The target was Prp, the ribosomal processing cysteine protease from Peptoniphilus, and the binder was a nanobody. Residues are numbered sequentially along each chain, not by an antibody scheme.

Target sequence: MTEIVFFSSNNIFLGFEAKGHAYADNDSEEIVCAGISALTQTFYFSLLELLNFDESDIYDKQTDGYLMIRVNRKLADNEKVQLLFNSLKLGLDLIRMQFSENLKIEIQEVQND

Starting nanobody: QVQLQESGGGLVQPGGSLRLSCAASGLTISNNYVSWYRQAPGKERELVATTLGDNSYLQYADSVKGRFTISRDNAKNTVSLQMNSLKPEDTAVYYCNLFELGEFRFPKYWGQGTQVTVSS

Predicted complex (target, then binder):
């Protein structure tokens, strides 16, 4: 089971956290892990390559079974950045609809972070 | 441990050429995300050129397109930036950046930088 939490403040996505994402022992878990990895990496590299963010504009934390990405509010309060966040969430929701026992998605309100 | 070492910087006249090289140890450069960045004094760091693995994705900043070429040498485990028609505004410290692409994580590494000075 992978749990993904999107961080939001006043309807602006600021980041997300994915945890419990371990390498799978079966085909369904492998499919979900590959899908999550593709979507989250596409999101991160889209900020760099498509929106020209610098690596230092993005806070990330990556360990085994854990990924967190955050963007400060000034940069996140941008129509293109919010489109990327909503695209990421849509893709994850599509996976969850077919693999509901493997993926859980939540939104958490945060205080300017 | 993964380490990146840039070389090939120096002083050159406008219109001249330089070839930067980024040598990696601790992993193979092929099939990873590798970029060149630059930072001029008092300016924000900017992306110059990117290559993915087999060159299926190549991107250049508009300011260098047509003058700079990113390439790889798998035998030497290096990524190079050929810089032609250099201008004073290309003066900067150039950094090699690598993301190790994996199934869930993409750890990042930076070189120490190499100075390029284009003086008129």
């Amino acid at each position: 089971m992978t749990e993904i939490v999107f961080f939001s403040s006043n309807n602006i996505f600021l980041g997300f956290e994915a945890k419990g994402h371990a390498y799978a022992d079966n085909d369904s878990e492998e499919i979900v892990c590959a899908g999550i990895s593709a979507l989250t990496q596409t999101f991160y590299f889209s900020l760099l390559e498509l929106l020209n963010f610098d690596e230092s504009d993005i806070y990330d934390k990556q360990t085994d079974g854990y990924l967190m990405i955050r963007v400060n509010r000034k940069l996140a309060d941008n129509e293109k950045v919010q489109l990327l966040f909503n695209s990421l969430k849509l893709g994850l929701d599509l996976i969850r609809m077919q693999f509901s026992e493997n993926l859980k998605i939540e939104i958490q309100e945060v205080q300017n972070d | 441990q993964v380490q990146l070492q840039e070389s090939g910087g120096g002083l050159v006249q406008p219109g001249g050429s330089l070839r930067l090289s980024c040598a990696a140890s601790g992993l193979t450069i092929s099939n990873n995300y590798v970029s060149w960045y630059r930072q001029a004094p008092g300016k924000e760091r900017e992306l110059v050129a990117t290559t993915l693995g087999d060159n299926s994705y190549l991107q250049y900043a508009d300011s260098v397109k047509g003058r700079f070429t990113i390439s790889r040498d798998n035998a030497k485990n290096t990524v190079s930036l050929q810089m032609n028609s250099l201008k004073p505004e290309d003066t900067a410290v150039y950094y090699c950046n690598l993301f190790e692409l994996g199934e869930f994580r993409f750890p990042k590494y930076w070189g120490q930088g190499t100075q390029v000075t284009v003086s008129s």

The site centred on a target helix bearing Gln41, Tyr44, Phe45, Leu48 and Glu49, flanked by the acidic Glu55 and Asp60 and by the stretch from Gln62 to Leu67. The nanobody met it mainly through CDR3. Binding was never measured: every structure and outcome here came from a prediction model.

Each variant was built on, and compared with, the best design so far, called the reference. Mutated residues are always the binder's, and their contact partners the target's.

## Variant 1: positions 99 and 108

Phe99Tyr + Lys108Arg changed two CDR3 residues. Phe99 had rested against the target's Tyr44, Phe45 and Leu48, while Lys108 formed salt bridges with Glu55 and Asp60. With both applied, binding was predicted to strengthen, and this became the reference. Tyr99 kept the packing and added a hydrogen bond to Tyr44, and Arg108 kept the salt bridges. The new hydroxyl may have helped, though neither mutation was tested alone.

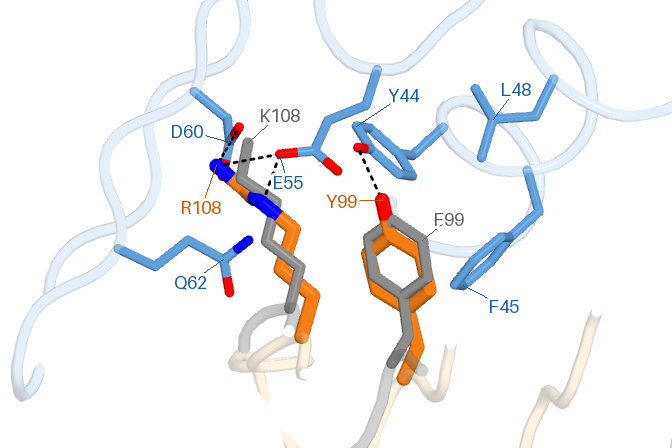
Phe99Tyr + Lys108Arg beside target Tyr44, Phe45, Glu55 and Asp60, with old side chains gray, new ones orange and target residues blue. Here and below, any dashes link polar atoms that lie close in one sampled model; the description keeps to bonds found in a majority of the models.

## Variant 2: positions 99 and 108

Tyr99Arg + Arg108Lys replaced the ring lying on the target's Tyr44, Phe45 and Leu48 and the arginine paired with Glu55 and Asp60. Under these mutations, modelled binding was far worse, and the reference stood. No reliable pose emerged. Since Lys108 had served in the starting design, the likelier cause was a flexible, charged arginine on a hydrophobic patch.

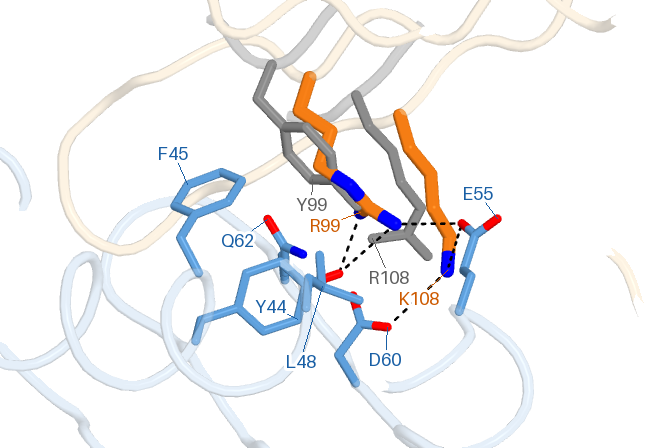
Tyr99Arg + Arg108Lys near target Tyr44, Phe45, Leu48, Glu55 and Asp60.

## Variant 3: positions 101 and 104

In Leu101Thr + Phe104Tyr, the leucine had touched target Phe45, and the phenylalanine had sat among Ala18, His21, Ile36 and Gly65 to Leu67. The calculation suggested much poorer binding, so neither was kept. The complex could not be placed with confidence. Short, polar threonine may have covered Phe45 poorly, but this pair alone could not assign the blame.

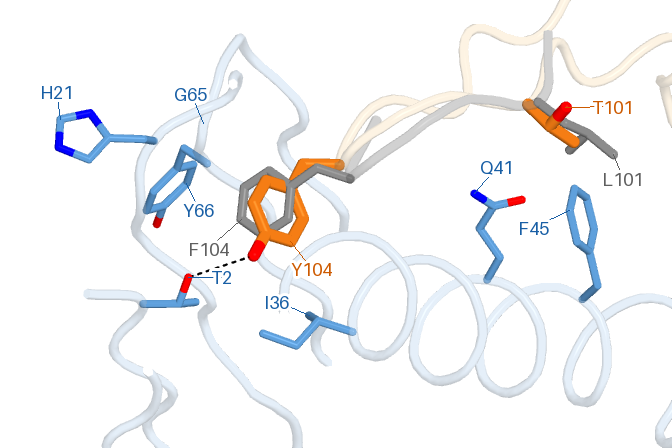
Leu101Thr + Phe104Tyr with target His21, Ile36, Phe45 and Tyr66.

## Variant 4: positions 102 and 104

Gly102Arg + Phe104Tyr paired the same tyrosine with a change at a glycine whose backbone hydrogen-bonded to target Gln41. All told, the variant was predicted to bind more strongly and became the reference. Arg102 made only that same backbone bond. Tyr104 hydrogen-bonded to Thr2, packed against His21, Cys33 and Ile36, and retained a backbone bond to Ser37; binder Tyr99 also gained a bond to Glu55. The pocket apparently accommodated a hydroxyl, which pointed to Thr101 as the earlier problem.

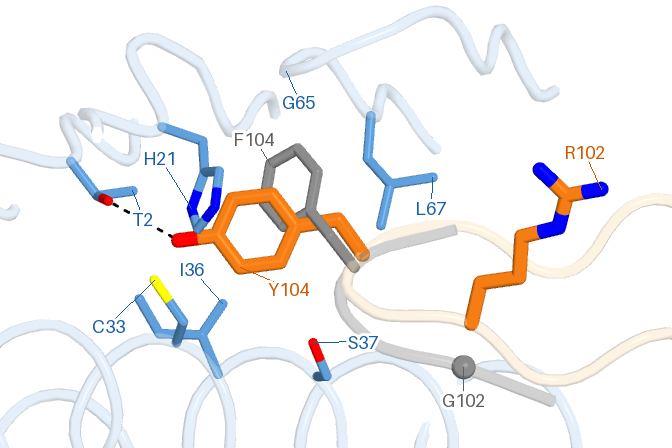
Gly102Arg + Phe104Tyr with target Thr2, His21, Cys33, Ile36 and Ser37.

## Variant 5: positions 104 and 106

Tyr104Asn + Phe106Leu exchanged the ring in the target's Thr2 pocket and the ring wedged among Gln41, Tyr44, Phe45, Gln62 and Leu67. The computed verdict was strongly detrimental, leaving the reference in place. There was no trustworthy pose to inspect, but shrinking both aromatics probably removed too much buried surface.

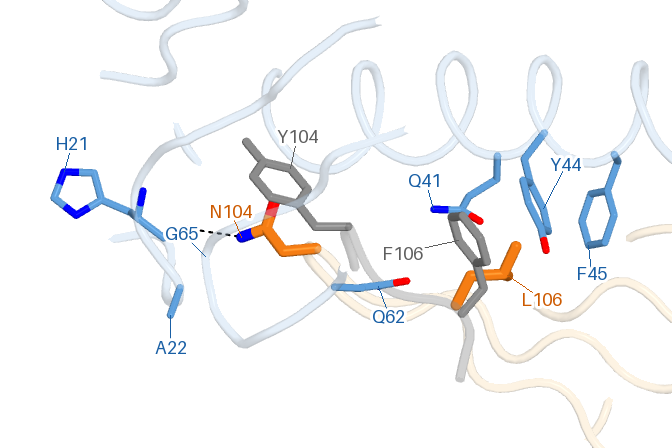
Tyr104Asn + Phe106Leu near target His21, Gln41, Tyr44, Phe45 and Gln62.

## Variant 6: positions 99 and 104

Tyr99Phe + Tyr104Asp removed the hydroxyl bonded to target Tyr44 and Glu55, along with the ring that reached Thr2, Cys33 and Ile36. Binding was expected to be weaker than the reference's, and the pair was dropped. Phe99 kept its packing without the hydrogen bonds. Asp104 lay against His21, Ala22 and Gly65, bonding to the Gly65 backbone, and binder Arg108 lost its salt bridge to Asp60. A short carboxylate presumably could not fill the ring's place.

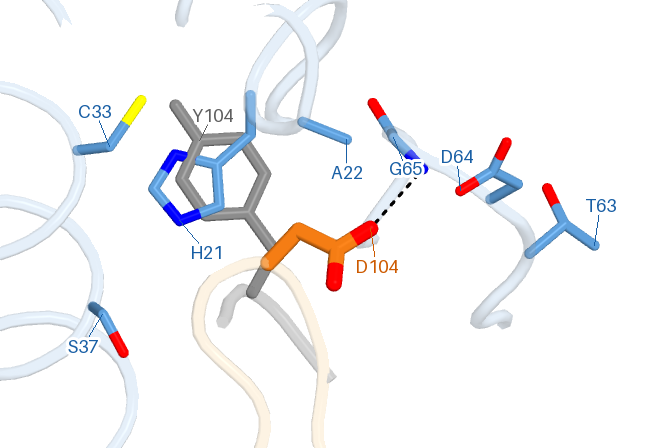
Tyr104Asp beside target His21, Ala22 and Gly65.

## Variant 7: positions 33 and 105

Tyr33Leu + Arg105Tyr altered a CDR1 tyrosine that touched target Phe45 and hydrogen-bonded to Glu49, and an arginine lying along Gln62 and Thr63. With these applied, predicted binding weakened, and the reference held. Leu33 retained only Phe45, and Tyr105 only Gln62. Either loss could have mattered, as could removing a positive charge near the target's Asp64.

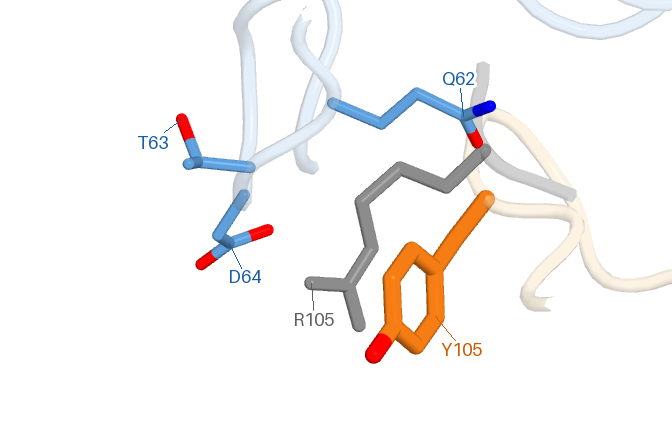
Arg105Tyr next to target Gln62, Thr63 and Asp64.

## Variant 8: positions 99 and 104

Tyr99Phe + Tyr104Pro again removed the hydroxyl bonded to target Tyr44 and Glu55, and replaced the pocket tyrosine, whose backbone bonded to Ser37. Under this pair, computed binding was far worse, and it was discarded. The model found no convincing pose. Phe99 had been compatible with docking before, so proline was the suspect: it lacks both the aromatic ring and an amide hydrogen, and it constrains the loop.

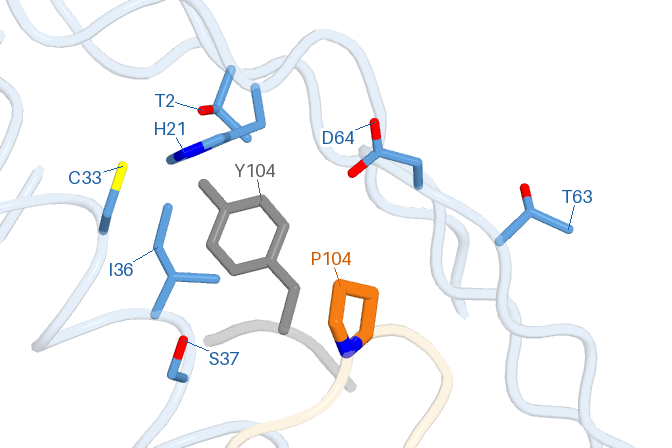
Tyr104Pro, laid onto the earlier design's pose, with target Thr2, Cys33, Ile36 and Ser37.

## Variant 9: positions 105 and 108

Arg105Lys + Arg108Tyr changed the arginine on target Gln62 and Thr63 and the one bridging Glu55 and Asp60. The prediction indicated much poorer binding, so the reference stayed. The pose was too uncertain to read. Tyrosine cannot form salt bridges, a plausible cause, although Lys105 may have contributed.

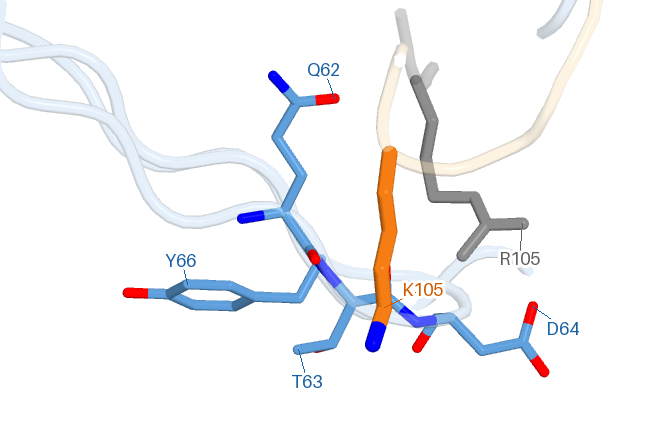
Arg105Lys, superposed on the earlier design's pose, with target Gln62, Thr63 and Asp64.

## Variant 10: positions 33 and 97

Tyr33Val + Asn97Lys replaced the tyrosine on target Phe45 and Glu49 and an asparagine at the base of CDR3 that had no stable contact. Overall, the variant was modelled to bind more strongly and became the reference. Val33 touched only Phe45, while Lys97 formed a salt bridge with Glu55. Binder Tyr99 shifted from Tyr44 toward Glu55, and Arg105 gained a backbone bond to Gln41. The added charge pair was a plausible source of the gain, and Tyr33's bond to Glu49 was evidently dispensable here.

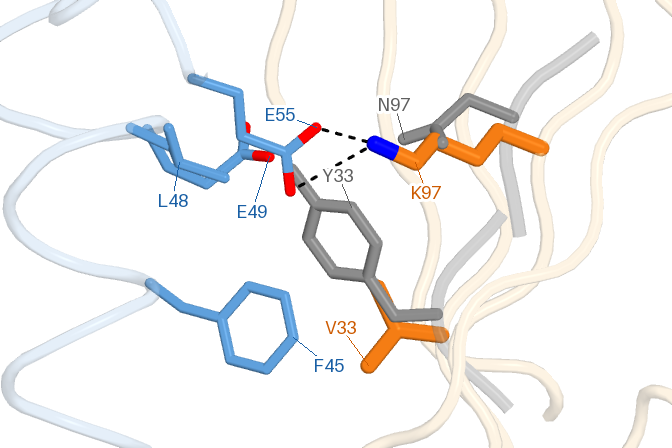
Tyr33Val + Asn97Lys with target Phe45, Glu49 and Glu55.

## Variant 11: positions 57 and 106

In Tyr57Trp + Phe106Ser, the CDR2 tyrosine had only grazed target Glu49 and Leu50, while the phenylalanine packed among Gln41, Tyr44, Gln62 and Leu67. The predicted effect was severely detrimental, and both were set aside. No dependable complex formed in the model. Serine probably left the ring's niche empty, though bulky Trp57 could not be cleared.

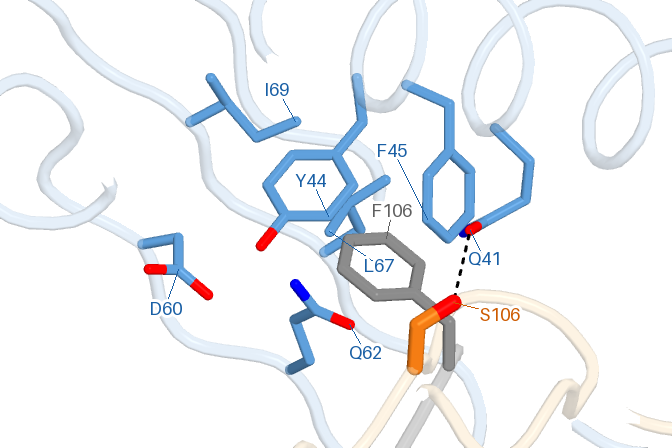
Phe106Ser among target Gln41, Tyr44, Gln62 and Leu67.

## Variant 12: positions 35 and 106

Ser35Gly + Phe106Leu changed a CDR1 serine in marginal contact with target Glu49, plus that same ring between Tyr44 and Leu67. The variant was expected to bind far more weakly than the reference, which remained. Again the pose was unresolved. Every replacement of Phe106 had ended this way, suggesting that a flat aromatic mattered beyond hydrophobicity, although each came with a second mutation.

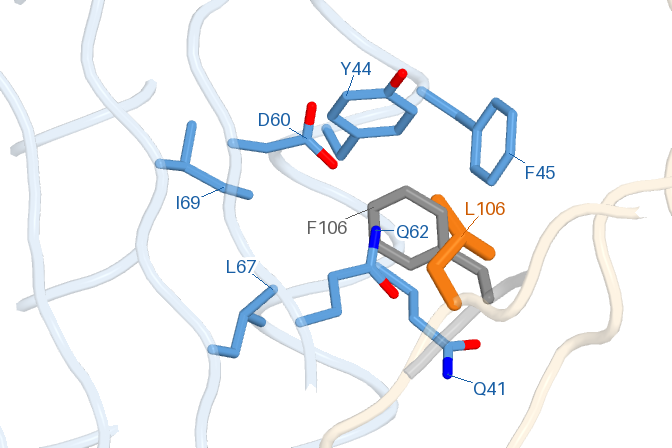
Phe106Leu with target Gln41, Tyr44, Gln62 and Leu67.

## Variant 13: positions 99 and 102

Tyr99His + Arg102Ala replaced the tyrosine that lay on target Phe45 and hydrogen-bonded to Glu55, and the arginine whose backbone held Gln41. With both applied, modelled binding weakened sharply, and neither was retained. His99 packed on Tyr44 and Phe45 but missed Glu55. Ala102 kept the backbone bond, while binder Arg105 lost a salt bridge to Asp64. The shorter ring and reduced positive charge may both have been costly.

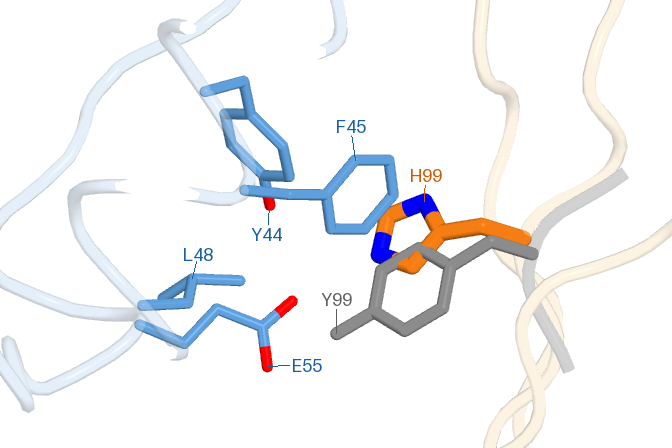
Tyr99His beside target Tyr44, Phe45, Leu48 and Glu55.

## Variant 14: positions 52 and 57

Leu52Ala + Tyr57Phe lay in CDR2, where the leucine had no persistent contact and the tyrosine just brushed target Glu49 and Leu50. Under these mutations, predicted binding was better, giving a new reference. Phe57 settled against Glu49 and Leu50, while Ala52 made no steady contact. Losing the hydroxyl, trimming the neighbour, or both may have let the ring sit closer.

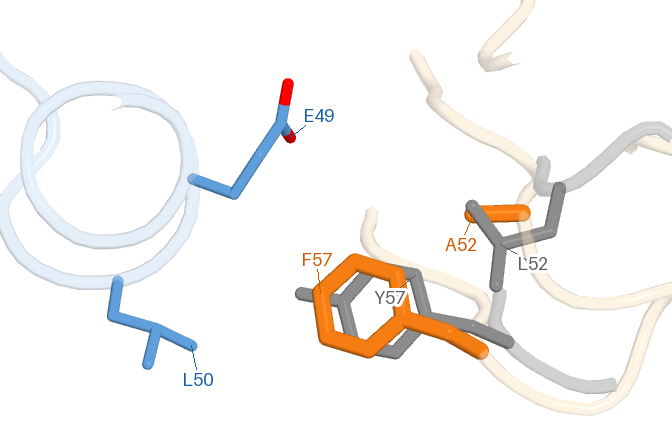
Leu52Ala + Tyr57Phe with target Glu49 and Leu50.

## Variant 15: positions 57 and 103

Phe57Ile + Glu103Asp changed that ring on target Glu49 and Leu50, and a glutamate resting on Cys33. The model suggested far poorer binding, and the reference was kept. Ile57 lost steady contact. Asp103 moved to Ala22 and made backbone bonds to Ser37 and Gln41, while binder Arg102 and Phe106 lost their contacts with Gln41. The new bonds apparently did not make up for the missing ring and rearranged loop.

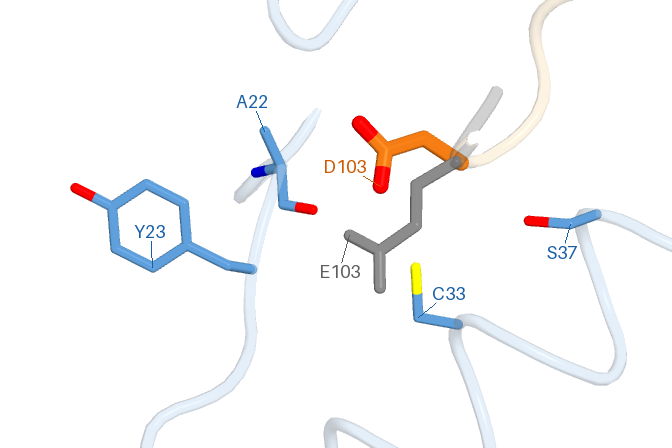
Glu103Asp near target Ala22, Cys33 and Ser37.

## Variant 16: positions 35 and 108

In Ser35Lys + Arg108Tyr, the serine had skimmed target Glu49, and the arginine had bridged Glu55 and Asp60 and hydrogen-bonded to Tyr44. Altogether, the variant was computed to bind much more weakly and was not adopted. Lys35 gained a salt bridge to Glu49, but Tyr108 scarcely reached Asp60 and Gln62. A new charge pair elsewhere seemingly could not replace those of the arginine.

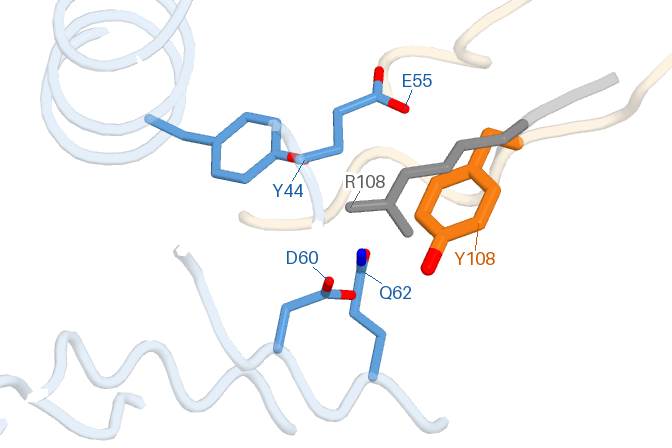
Arg108Tyr with target Tyr44, Glu55, Asp60 and Gln62.

## Variant 17: positions 99 and 103

Tyr99Leu + Glu103Tyr exchanged the tyrosine on target Phe45 and Glu55 and the glutamate on Cys33. The modelled verdict was heavily detrimental, so the reference stood. Tyr103 hydrogen-bonded to Glu30 and packed against Cys33 and Ala34, but Leu99 merely grazed Tyr44. Giving up the central ring probably outweighed those additions at the edge.

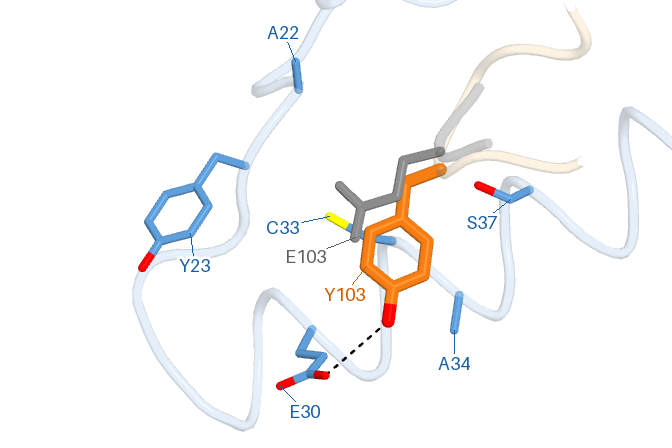
Glu103Tyr beside target Glu30, Cys33 and Ala34.

## Variant 18: positions 101 and 108

Leu101Ile + Arg108Tyr changed the leucine on target Phe45 and the arginine engaging Tyr44, Glu55 and Asp60. Binding was expected to fall far below the reference's, and the pair was left behind. Ile101 still touched Phe45. Tyr108 hydrogen-bonded to Asp60, but the salt bridges were gone, and binder Tyr99 lost Glu55. As in the other Tyr108 variants, the missing charge was the likeliest explanation.

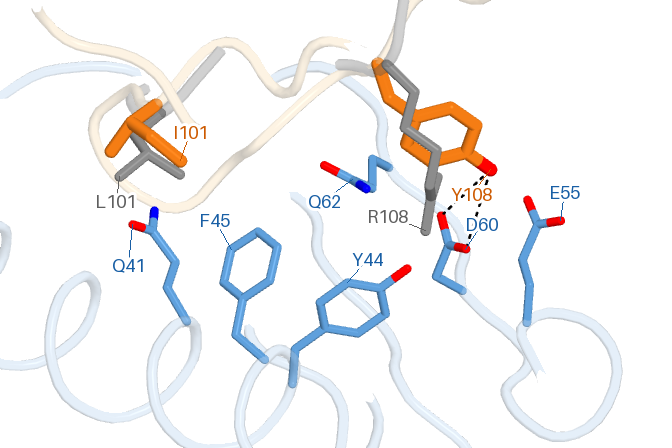
Leu101Ile + Arg108Tyr with target Phe45, Glu55 and Asp60.

## What the target wants from a binder

The best design was variant 14, carrying Tyr33Val + Leu52Ala + Tyr57Phe + Asn97Lys + Phe99Tyr + Gly102Arg + Phe104Tyr + Lys108Arg. It was predicted to bind far better than the starting nanobody, with a confidently modelled interface.

Final nanobody: QVQLQESGGGLVQPGGSLRLSCAASGLTISNNVVSWYRQAPGKERELVATTAGDNSFLQYADSVKGRFTISRDNAKNTVSLQMNSLKPEDTAVYYCKLYELREYRFPRYWGQGTQVTVSS

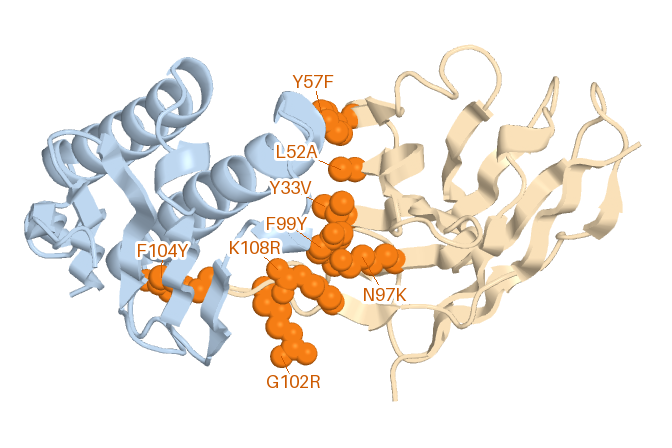
The final complex, with the target pale blue, the binder pale orange and side chains that differ from the start as orange spheres.

Because mutations came in pairs, individual preferences remain inferences. The predictions favored three aromatics in the binder's CDR3: Tyr99 on target Phe45 and Glu55, Tyr104 in the pocket formed by Thr2, Ala18, Cys33 and Ile36, and Phe106 between Tyr44 and Leu67. Around these they favored positive charge, with Lys97 and Arg108 facing target Glu55 and Asp60, and Arg105 by Asp64. Binder Val33 and Leu101 covered target Phe45, Phe57 lay on Glu49 and Leu50, and the CDR3 backbone bonded to Ser37, Gln41 and Gln62.

The predictions disfavored smaller or non-aromatic side chains at binder positions 99, 104 and 106, loss of the positive charge at 108, and probably threonine at 101 or loss of the ring at 57. New contacts at the margins did not rescue variants that gave up these anchors.